A phenylalanine on one strand of the target sits amid a site made of strands, loops and a short stretch of helix. The target is a nuclear transport factor 2 family protein from Alphaproteobacteria, possibly a single domain of it, and the binder is a nanobody. Every structure and binding effect described here is predicted, not measured.

Target sequence: MRAEEYEARLRDAMLRGAVTELDELLSDDLIFTNQDGMRLSKSDDLAAHASGMLKIHTLDNCGAPEFRHLADATVVRIETEVTGSFDGQPFSGFFAYTRIWHREDERWKIIAGHCSPVTSGR

Starting nanobody: QVQLAESGGGLVQPGGSLRLSCSASGGFFLFAAMGWYRQAPGKQRELVASISPGEFIETNYADSVKGRFTISRDNVEKRVYLEMNNLKPEDTAVYYCNARPYMLDYWGQGTQVTVSS

In silico complex, binder last:
Amino acid sequence: MRAEEYEARLRDAMLRGAVTELDELLSDDLIFTNQDGMRLSKSDDLAAHASGMLKIHTLDNCGAPEFRHLADATVVRIETEVTGSFDGQPFSGFFAYTRIWHREDERWKIIAGHCSPVTSGR
Amino acid sequence: QVQLAESGGGLVQPGGSLRLSCSASGGFFLFAAMGWYRQAPGKQRELVASISPGEFIETNYADSVKGRFTISRDNVEKRVYLEMNNLKPEDTAVYYCNARPYMLDYWGQGTQVTVSS
């Protein structure tokens, strides 16, 4: 699996709000815990992008991502500085993500993710 | 413009009940975690109850209100409620509605709840 390429596709899809590409990258069985410790479904995440209310302006990686490669999965840990707006109101923050890419047939999809806020300058 | 408006506060005797309501303006409601916080005079604002957005409903309560208070949300009317039963003098505070759509954080102006004989 070329994890850097899939991570780059995810980043580009988020910056463009590309719901069709995001739908392809997310497993229907997604388990995601957001920055507030709350569980969101794939449908919940896609709806925010599809509404047009969520706009991601920048996604800047803080340092190199970490990978752990398994037979049918790759674990990714990355820290990211995010800026965007929701319903026209700007937001920004620093977050640590853990994502699990899982092979589903001949495709790789995110099956699990966790987001935690972090203090910048780590 | 995001506005949160609380109602339902007032004066009630110990053991009584109140229902707080918070109406939200704007399209953010379906994507927002909603919560109730309270602040008594001389104390810091504390979480009372929260309820998640989306398909998976998750609620959280402060230990001091578990079993007495119930948070709920109405996604059609864009309202969040706090049912408060068996009220005690220590529940006296200003109660604030909170909305967290994504990484944003919005607050209402608060409604006073006074539990006194």

That phenylalanine is the target's Phe86. Numbering runs sequentially along each chain and follows no antibody scheme. Mutations are always in the nanobody, mostly in its binding loops, CDR1 to CDR3. Each mutant is built on and compared with the baseline, the best design so far.

Leu104 in CDR3 rests against target Phe86, Gln89 and Phe91. Is Leu104His worth pursuing for binding?

Result: Not for predicted binding, which is about unchanged, so the baseline stays. Histidine gives up that packing but hydrogen-bonds to the backbone of target Pro90, while nanobody Tyr106 reaches target Phe86. Gains and losses may cancel.

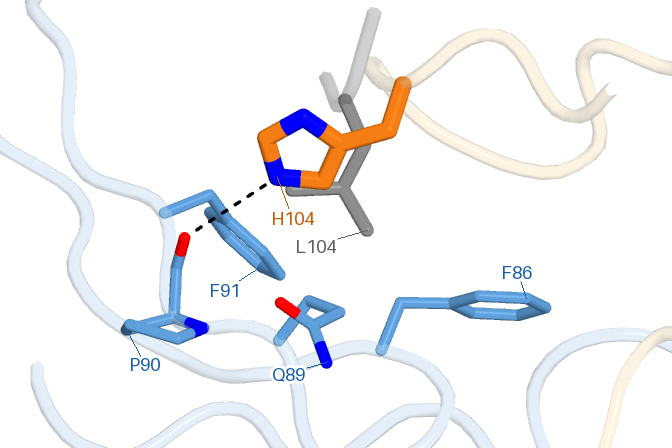
Leu104His beside target Phe86, Gln89, Pro90 and Phe91, with the old side chain gray, the new one orange and the target's residues blue. These views use one predicted model apiece and draw its polar contacts as dashes; some don't hold up in repeat predictions, and the text doesn't count them.

Pro101 in CDR3 lies against target Phe86. Is binding enhanced by Pro101Gly?

Result: Yes, predicted binding is enhanced, and this becomes the baseline. Glycine only grazes target Asp36 and Met38. Nanobody Arg100 loses its salt bridge to target Asp36, which now takes a backbone hydrogen bond from nanobody Tyr102. Removing the rigid proline ring probably lets the loop settle differently.

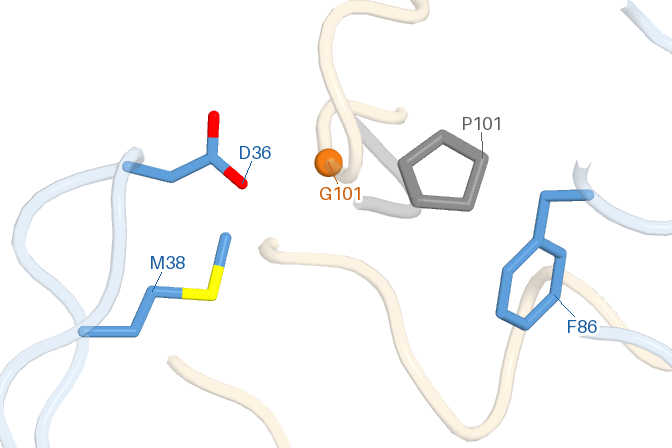
Pro101Gly with target Asp36, Met38 and Phe86.

Glu55 in CDR2 hydrogen-bonds to target Ser43 and makes a backbone hydrogen bond with target Asp44, despite their like charges. Glu55Tyr: keep or toss?

Result: Toss; predicted binding worsens sharply. No reliable bound arrangement emerges. The aromatic ring may be too bulky for this polar spot.

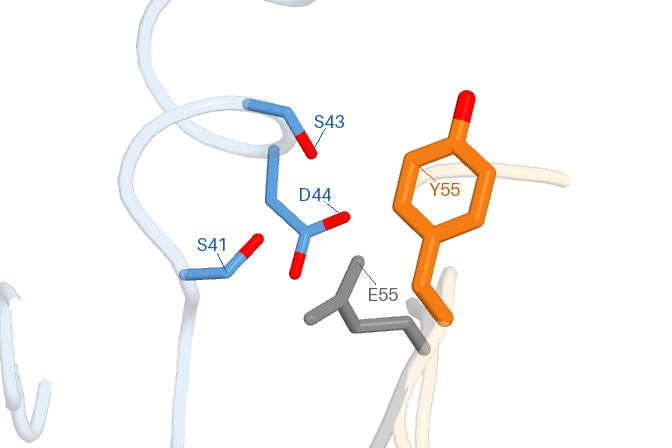
Glu55Tyr near target Ser41, Ser43 and Asp44.

Glu55 has those same bonds, and Leu104 now leans on target Gln89. Is Glu55Asn+Leu104His an upgrade over the baseline?

Result: No, it is a large predicted downgrade. Asn55 preserves both bonds without the charge, and His104 bonds to the backbone of target Gln89 and Pro90. Nanobody Phe31 loses target Ser51, but the contacts hardly explain such a drop, and neither mutation can be singled out.

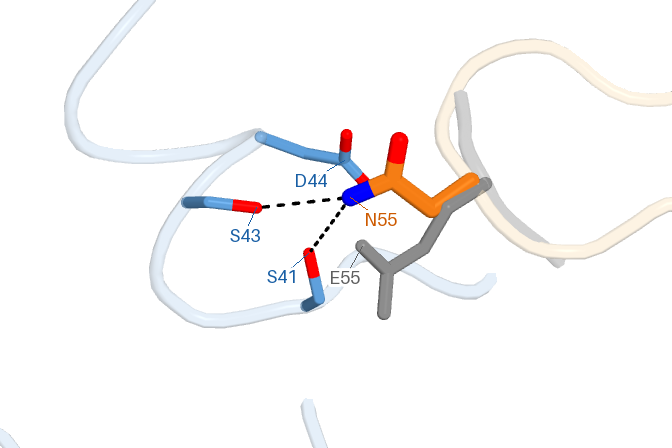
The Glu55Asn mutation with target Ser41, Ser43 and Asp44.

Pro53 in CDR2 touches target Met38. Is Pro53Lys worth pursuing?

Result: No, it is predicted to bind worse. Lysine still meets target Met38, so the contacts offer little explanation. Its charge may be unwelcome beside a greasy side chain.

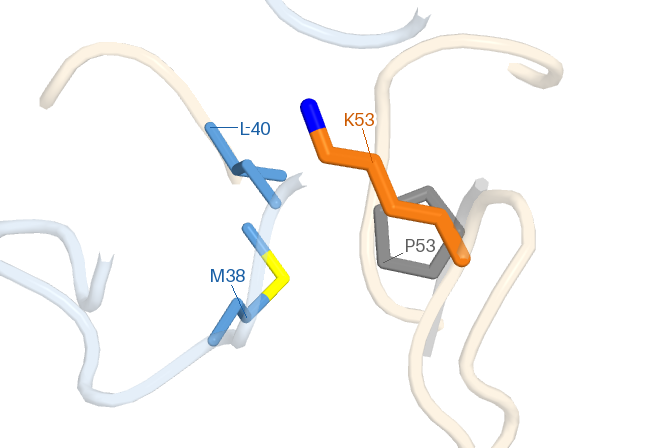
Pro53Lys beside target Met38 and Leu40.

Gly101 in CDR3 just brushes target Asp36 and Met38. Does Gly101Glu enhance binding?

Result: No, predicted binding is greatly diminished. Glutamate presses on target Phe86, and the salt bridge from nanobody Arg100 to target Asp36 returns. Both features accompanied proline too, suggesting that a side chain here holds the loop in a less favorable position. An acid near target Asp36 may add to the cost.

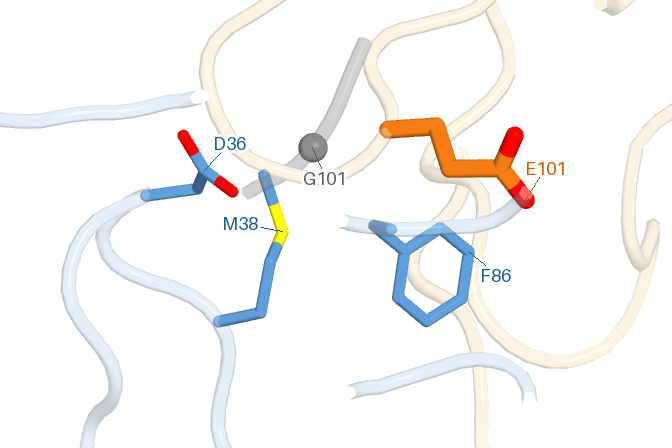
Gly101Glu with target Asp36, Met38 and Phe86.

Phe31 in CDR1 nestles against the target's helical Ala47, Ala48 and Ser51, as well as its Met53 and Phe86. Keep or toss Phe31Asn?

Result: Toss; computed binding falls steeply, and the nanobody finds no dependable placement. A small polar amide probably cannot cover this largely nonpolar patch.

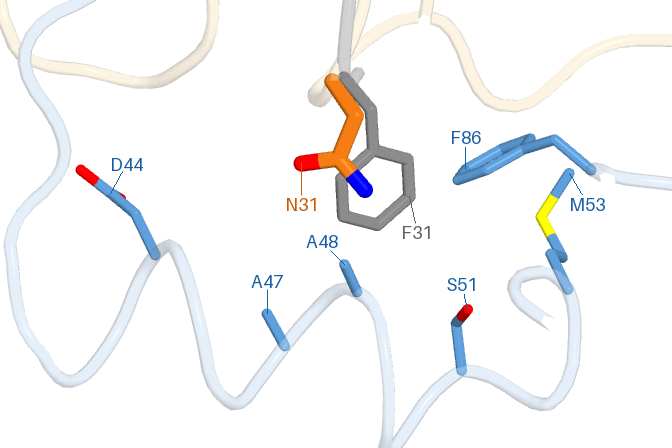
Phe31Asn laid onto the baseline's pose, near target Ala47, Ala48, Ser51, Met53 and Phe86.

With Phe31 spanning that same patch, is Phe31Gly an upgrade?

Result: No, the prediction is a severe downgrade, again without a trustworthy complex. Glycine adds no polar group, so the missing ring is the likely problem in both mutants.

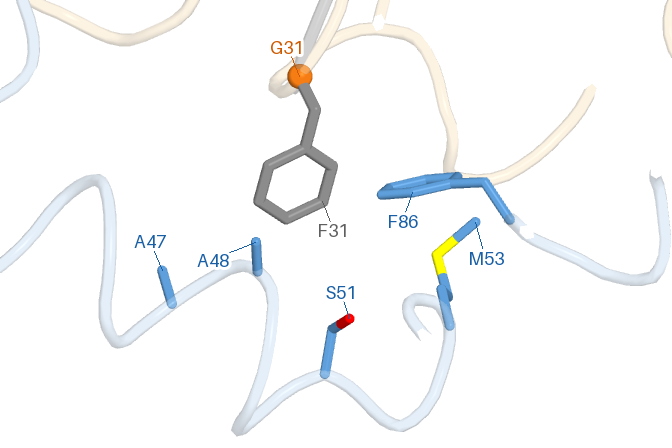
Phe31Gly laid onto the baseline's pose, with target Ala47, Ala48, Ser51, Met53 and Phe86.

Tyr102 in CDR3 contacts target Leu54 and Phe86 and has its backbone hydrogen bond to target Asp36. Is Tyr102Ile worth pursuing?

Result: No, it is expected to bind far worse. Isoleucine retains the bond and target Phe86 but loses target Leu54, and nanobody Leu104 slips off target Gln89. The shorter, branched side chain seems to underfill the space.

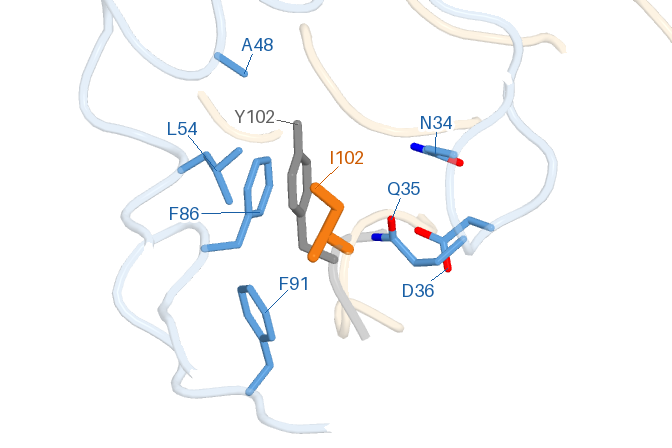
Tyr102Ile among target Gln35, Asp36, Leu54 and Phe86.

Starting again from Tyr102 against target Leu54 and Phe86, is binding enhanced by Tyr102Trp?

Result: Yes, it is enhanced in the prediction, making this the new baseline. Tryptophan keeps tyrosine's contacts and adds target Gln35 and Ala48. Its double ring probably fills the space more completely.

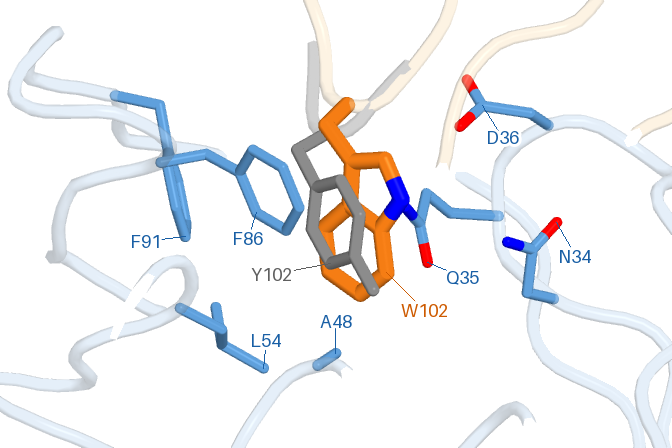
Tyr102Trp among target Gln35, Asp36, Ala48, Leu54 and Phe86.

Phe56 in CDR2 lies along target Arg39, Leu40 and Ser41, while Trp102 touches target Gln35, Ala48, Leu54 and Phe86. Phe56Gly+Trp102Phe: keep or toss?

Result: Toss; modelled binding is much poorer, and the docking is uncertain. Two loops lose packing surface at once, so their shares of the loss cannot be separated.

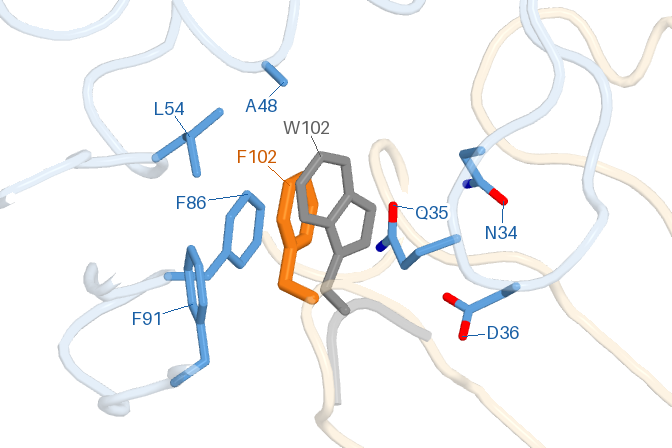
The Trp102Phe mutation with target Gln35, Ala48, Leu54 and Phe86.

Phe31 covers the target's helical patch, and Glu55 now hydrogen-bonds with target Ser41 and Asp44. Does Phe31Leu+Glu55Leu upgrade the baseline?

Result: No, it is a major predicted downgrade with no convincing bound structure. Leucine offers neither a broad ring nor a polar tip, and either absence could matter.

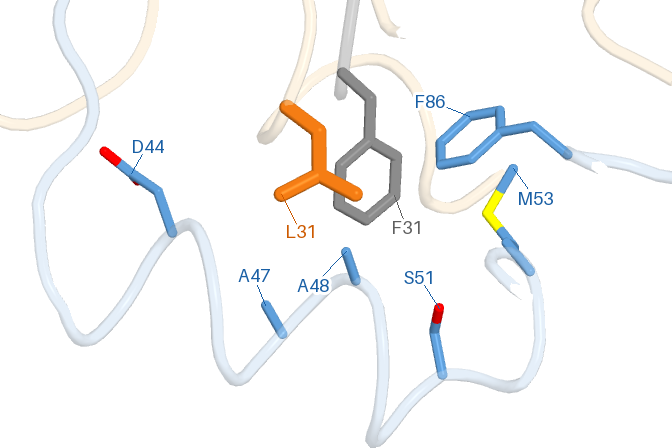
The Phe31Leu mutation near target Ala47, Ala48, Ser51, Met53 and Phe86.

Phe56 rests on target Arg39, Leu40 and Ser41. Is Phe56Tyr worth pursuing?

Result: Not for binding, which is predicted to be about the same, so phenylalanine stays. Tyrosine covers the same residues, and its hydroxyl appears to add nothing.

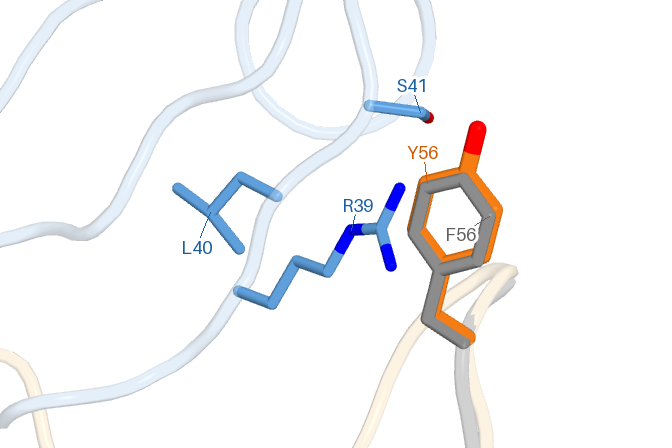
Phe56Tyr along target Arg39, Leu40 and Ser41.

In CDR3, Arg100 skims target Met38 and Tyr106 skims target Gln89. Is binding enhanced by Arg100Phe+Tyr106Ser?

Result: No, computed binding is diminished. Neither new residue holds a lasting target contact, while nanobody Leu104 loses target Phe86 and nanobody Phe31 loses target Ser51. One or both original residues may help shape the loop.

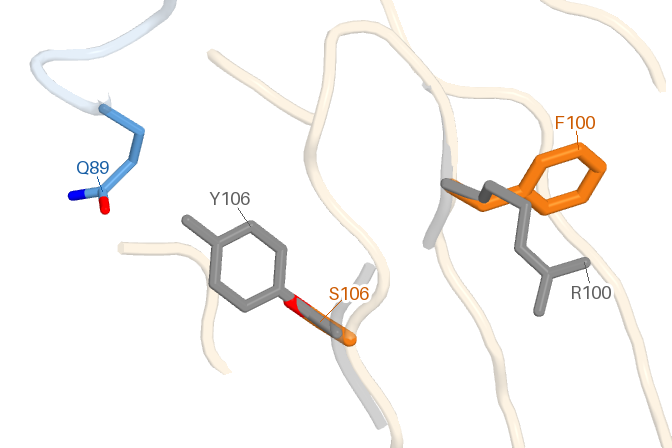
Arg100Phe+Tyr106Ser with target Gln89.

Gly27 in CDR1 has only a glancing contact with target Met53, and Pro53 in CDR2 sits on target Met38. Keep or toss Gly27Asn+Pro53Ile?

Result: Keep; predicted binding improves, and the pair joins the baseline. Asn27 settles against target Met53, Ile53 reaches both target Met38 and Leu40, and nanobody Ser52 also meets target Met38. Isoleucine plausibly suits this hydrophobic surface better than lysine, though either mutation could supply the gain.

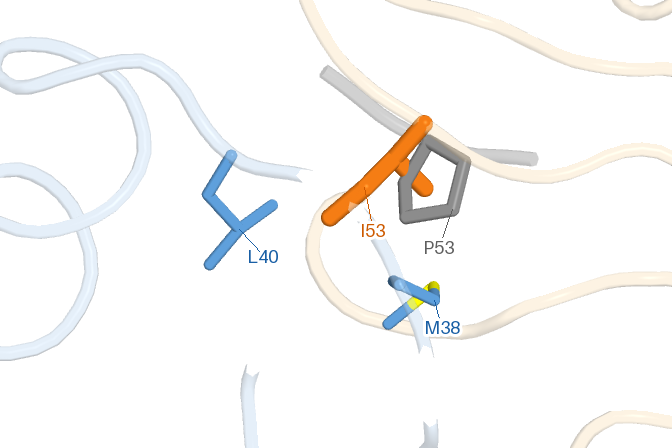
The Pro53Ile mutation beside target Met38 and Leu40.

Gly54 in CDR2 makes slight contact with target Asp44. Is Gly54Ser an upgrade?

Result: No, it is a predicted downgrade. Serine finds no stable partner, nanobody Glu55 loses its backbone bond to target Asp44, and nanobody Ser52 leaves target Met38. New contacts elsewhere do not compensate. The loop may need a backbone shape that glycine adopts more easily.

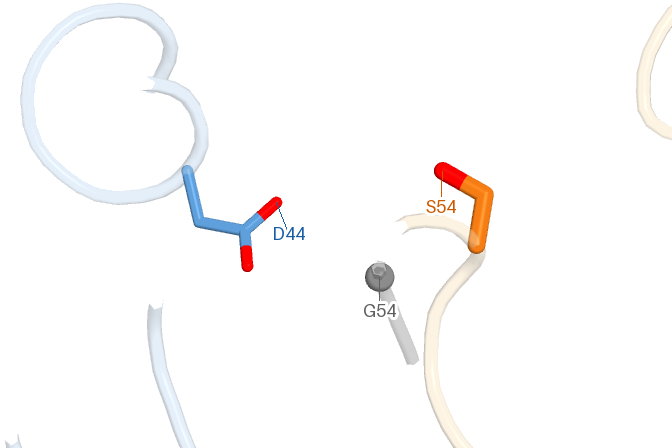
Gly54Ser near target Asp44.

Phe56 lines target Arg39, Leu40 and Ser41, and Met103 in CDR3 lies on target Phe91, Ser92 and Phe95. Is Phe56Asn+Met103Phe worth pursuing?

Result: No, weaker binding is predicted. Phe103 keeps both target phenylalanines and gains target Gln35 and Asp36. Asn56, however, holds only target Arg39, and nanobody Ile53 loses target Met38 and Leu40. That points toward CDR2, although the pair leaves the cause unresolved.

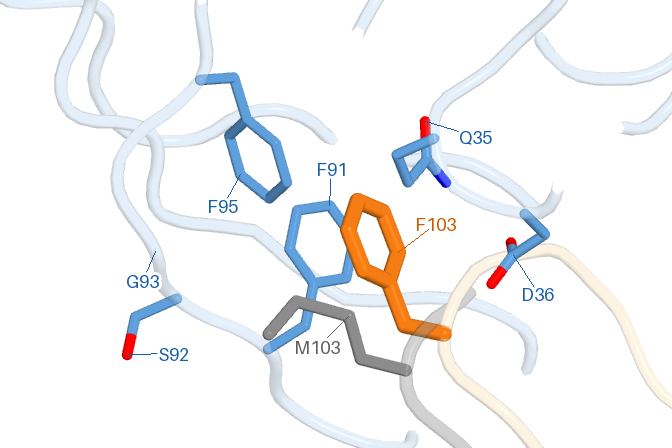
The Met103Phe mutation with target Gln35, Asp36, Phe91, Ser92 and Phe95.

With Phe56 still along target Arg39, Leu40 and Ser41, does Phe56Leu enhance binding?

Result: No, modelled binding is diminished. Leucine scarcely reaches target Arg39, and nanobody Ser52 loses target Met38. Since tyrosine is tolerated, a flat ring seems to matter more than greasiness alone.

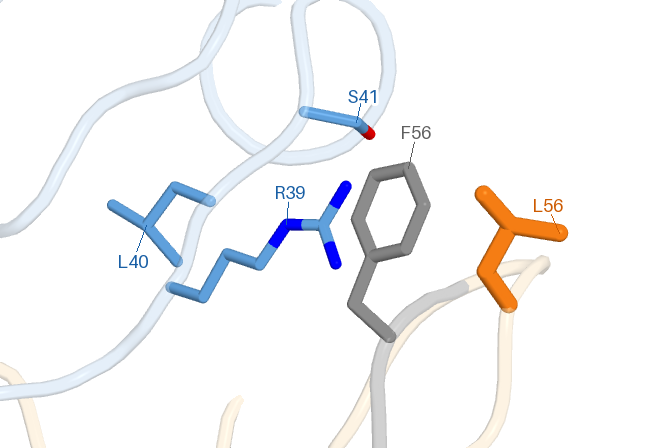
Phe56Leu beside target Arg39, Leu40 and Ser41.

Leu104 now touches target Phe86 and Gln89. Leu104Phe: keep or toss?

Result: Toss; predicted binding worsens greatly. Phenylalanine keeps target Phe86 but loses Gln89. Nanobody Phe28, Phe31 and Trp102 lose target Phe86, Ser51 and Ala48, respectively, suggesting that the larger ring nudges other anchors out of place.

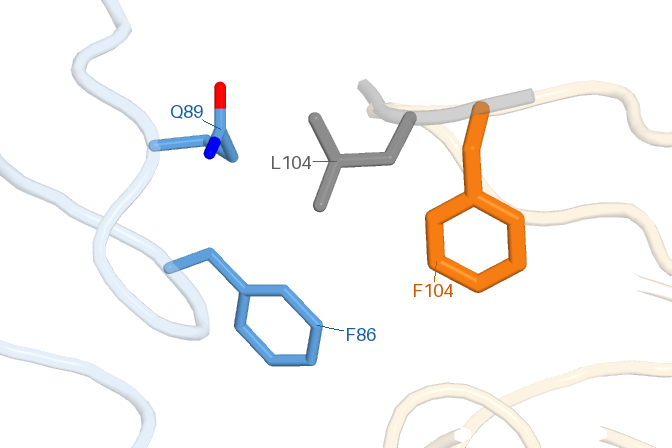
Leu104Phe with target Phe86 and Gln89.

The best design overall is Gly27Asn+Pro53Ile+Pro101Gly+Tyr102Trp. It is predicted to bind far better than the starting nanobody, and its interface is modelled with confidence.

Final nanobody: QVQLAESGGGLVQPGGSLRLSCSASGNFFLFAAMGWYRQAPGKQRELVASISIGEFIETNYADSVKGRFTISRDNVEKRVYLEMNNLKPEDTAVYYCNARGWMLDYWGQGTQVTVSS

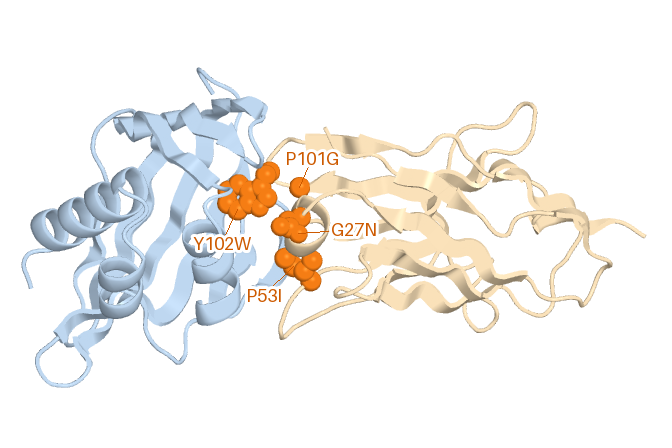
The whole final complex, with the target pale blue, the nanobody pale orange and side chains that differ from the start as orange spheres.

What does this target want from a binder? The predictions favor aromatic anchors on all three loops: Phe31 against the target's helix and Phe86, phenylalanine or tyrosine at nanobody position 56 along target Arg39 to Ser41, and Trp102 reaching target Ala48, Leu54 and Phe86. Around them, nanobody Met103 covers target Phe91 and Phe95, and nanobody Leu104 fits against target Phe86 and Gln89. Nanobody Ile53 on target Met38 and Leu40 and nanobody Asn27 on target Met53 are favored as a pair.

The predictions also favor glycine at nanobody positions 54 and 101, and keeping Glu55 despite the nearby target Asp44. They argue against shrinking the aromatic anchors, placing a charged side chain at nanobody position 53 or 101, and putting tyrosine at 55 or phenylalanine at 104. Here, an extra salt bridge or hydrogen bond is a poorer guide to predicted binding than well-fitted packing.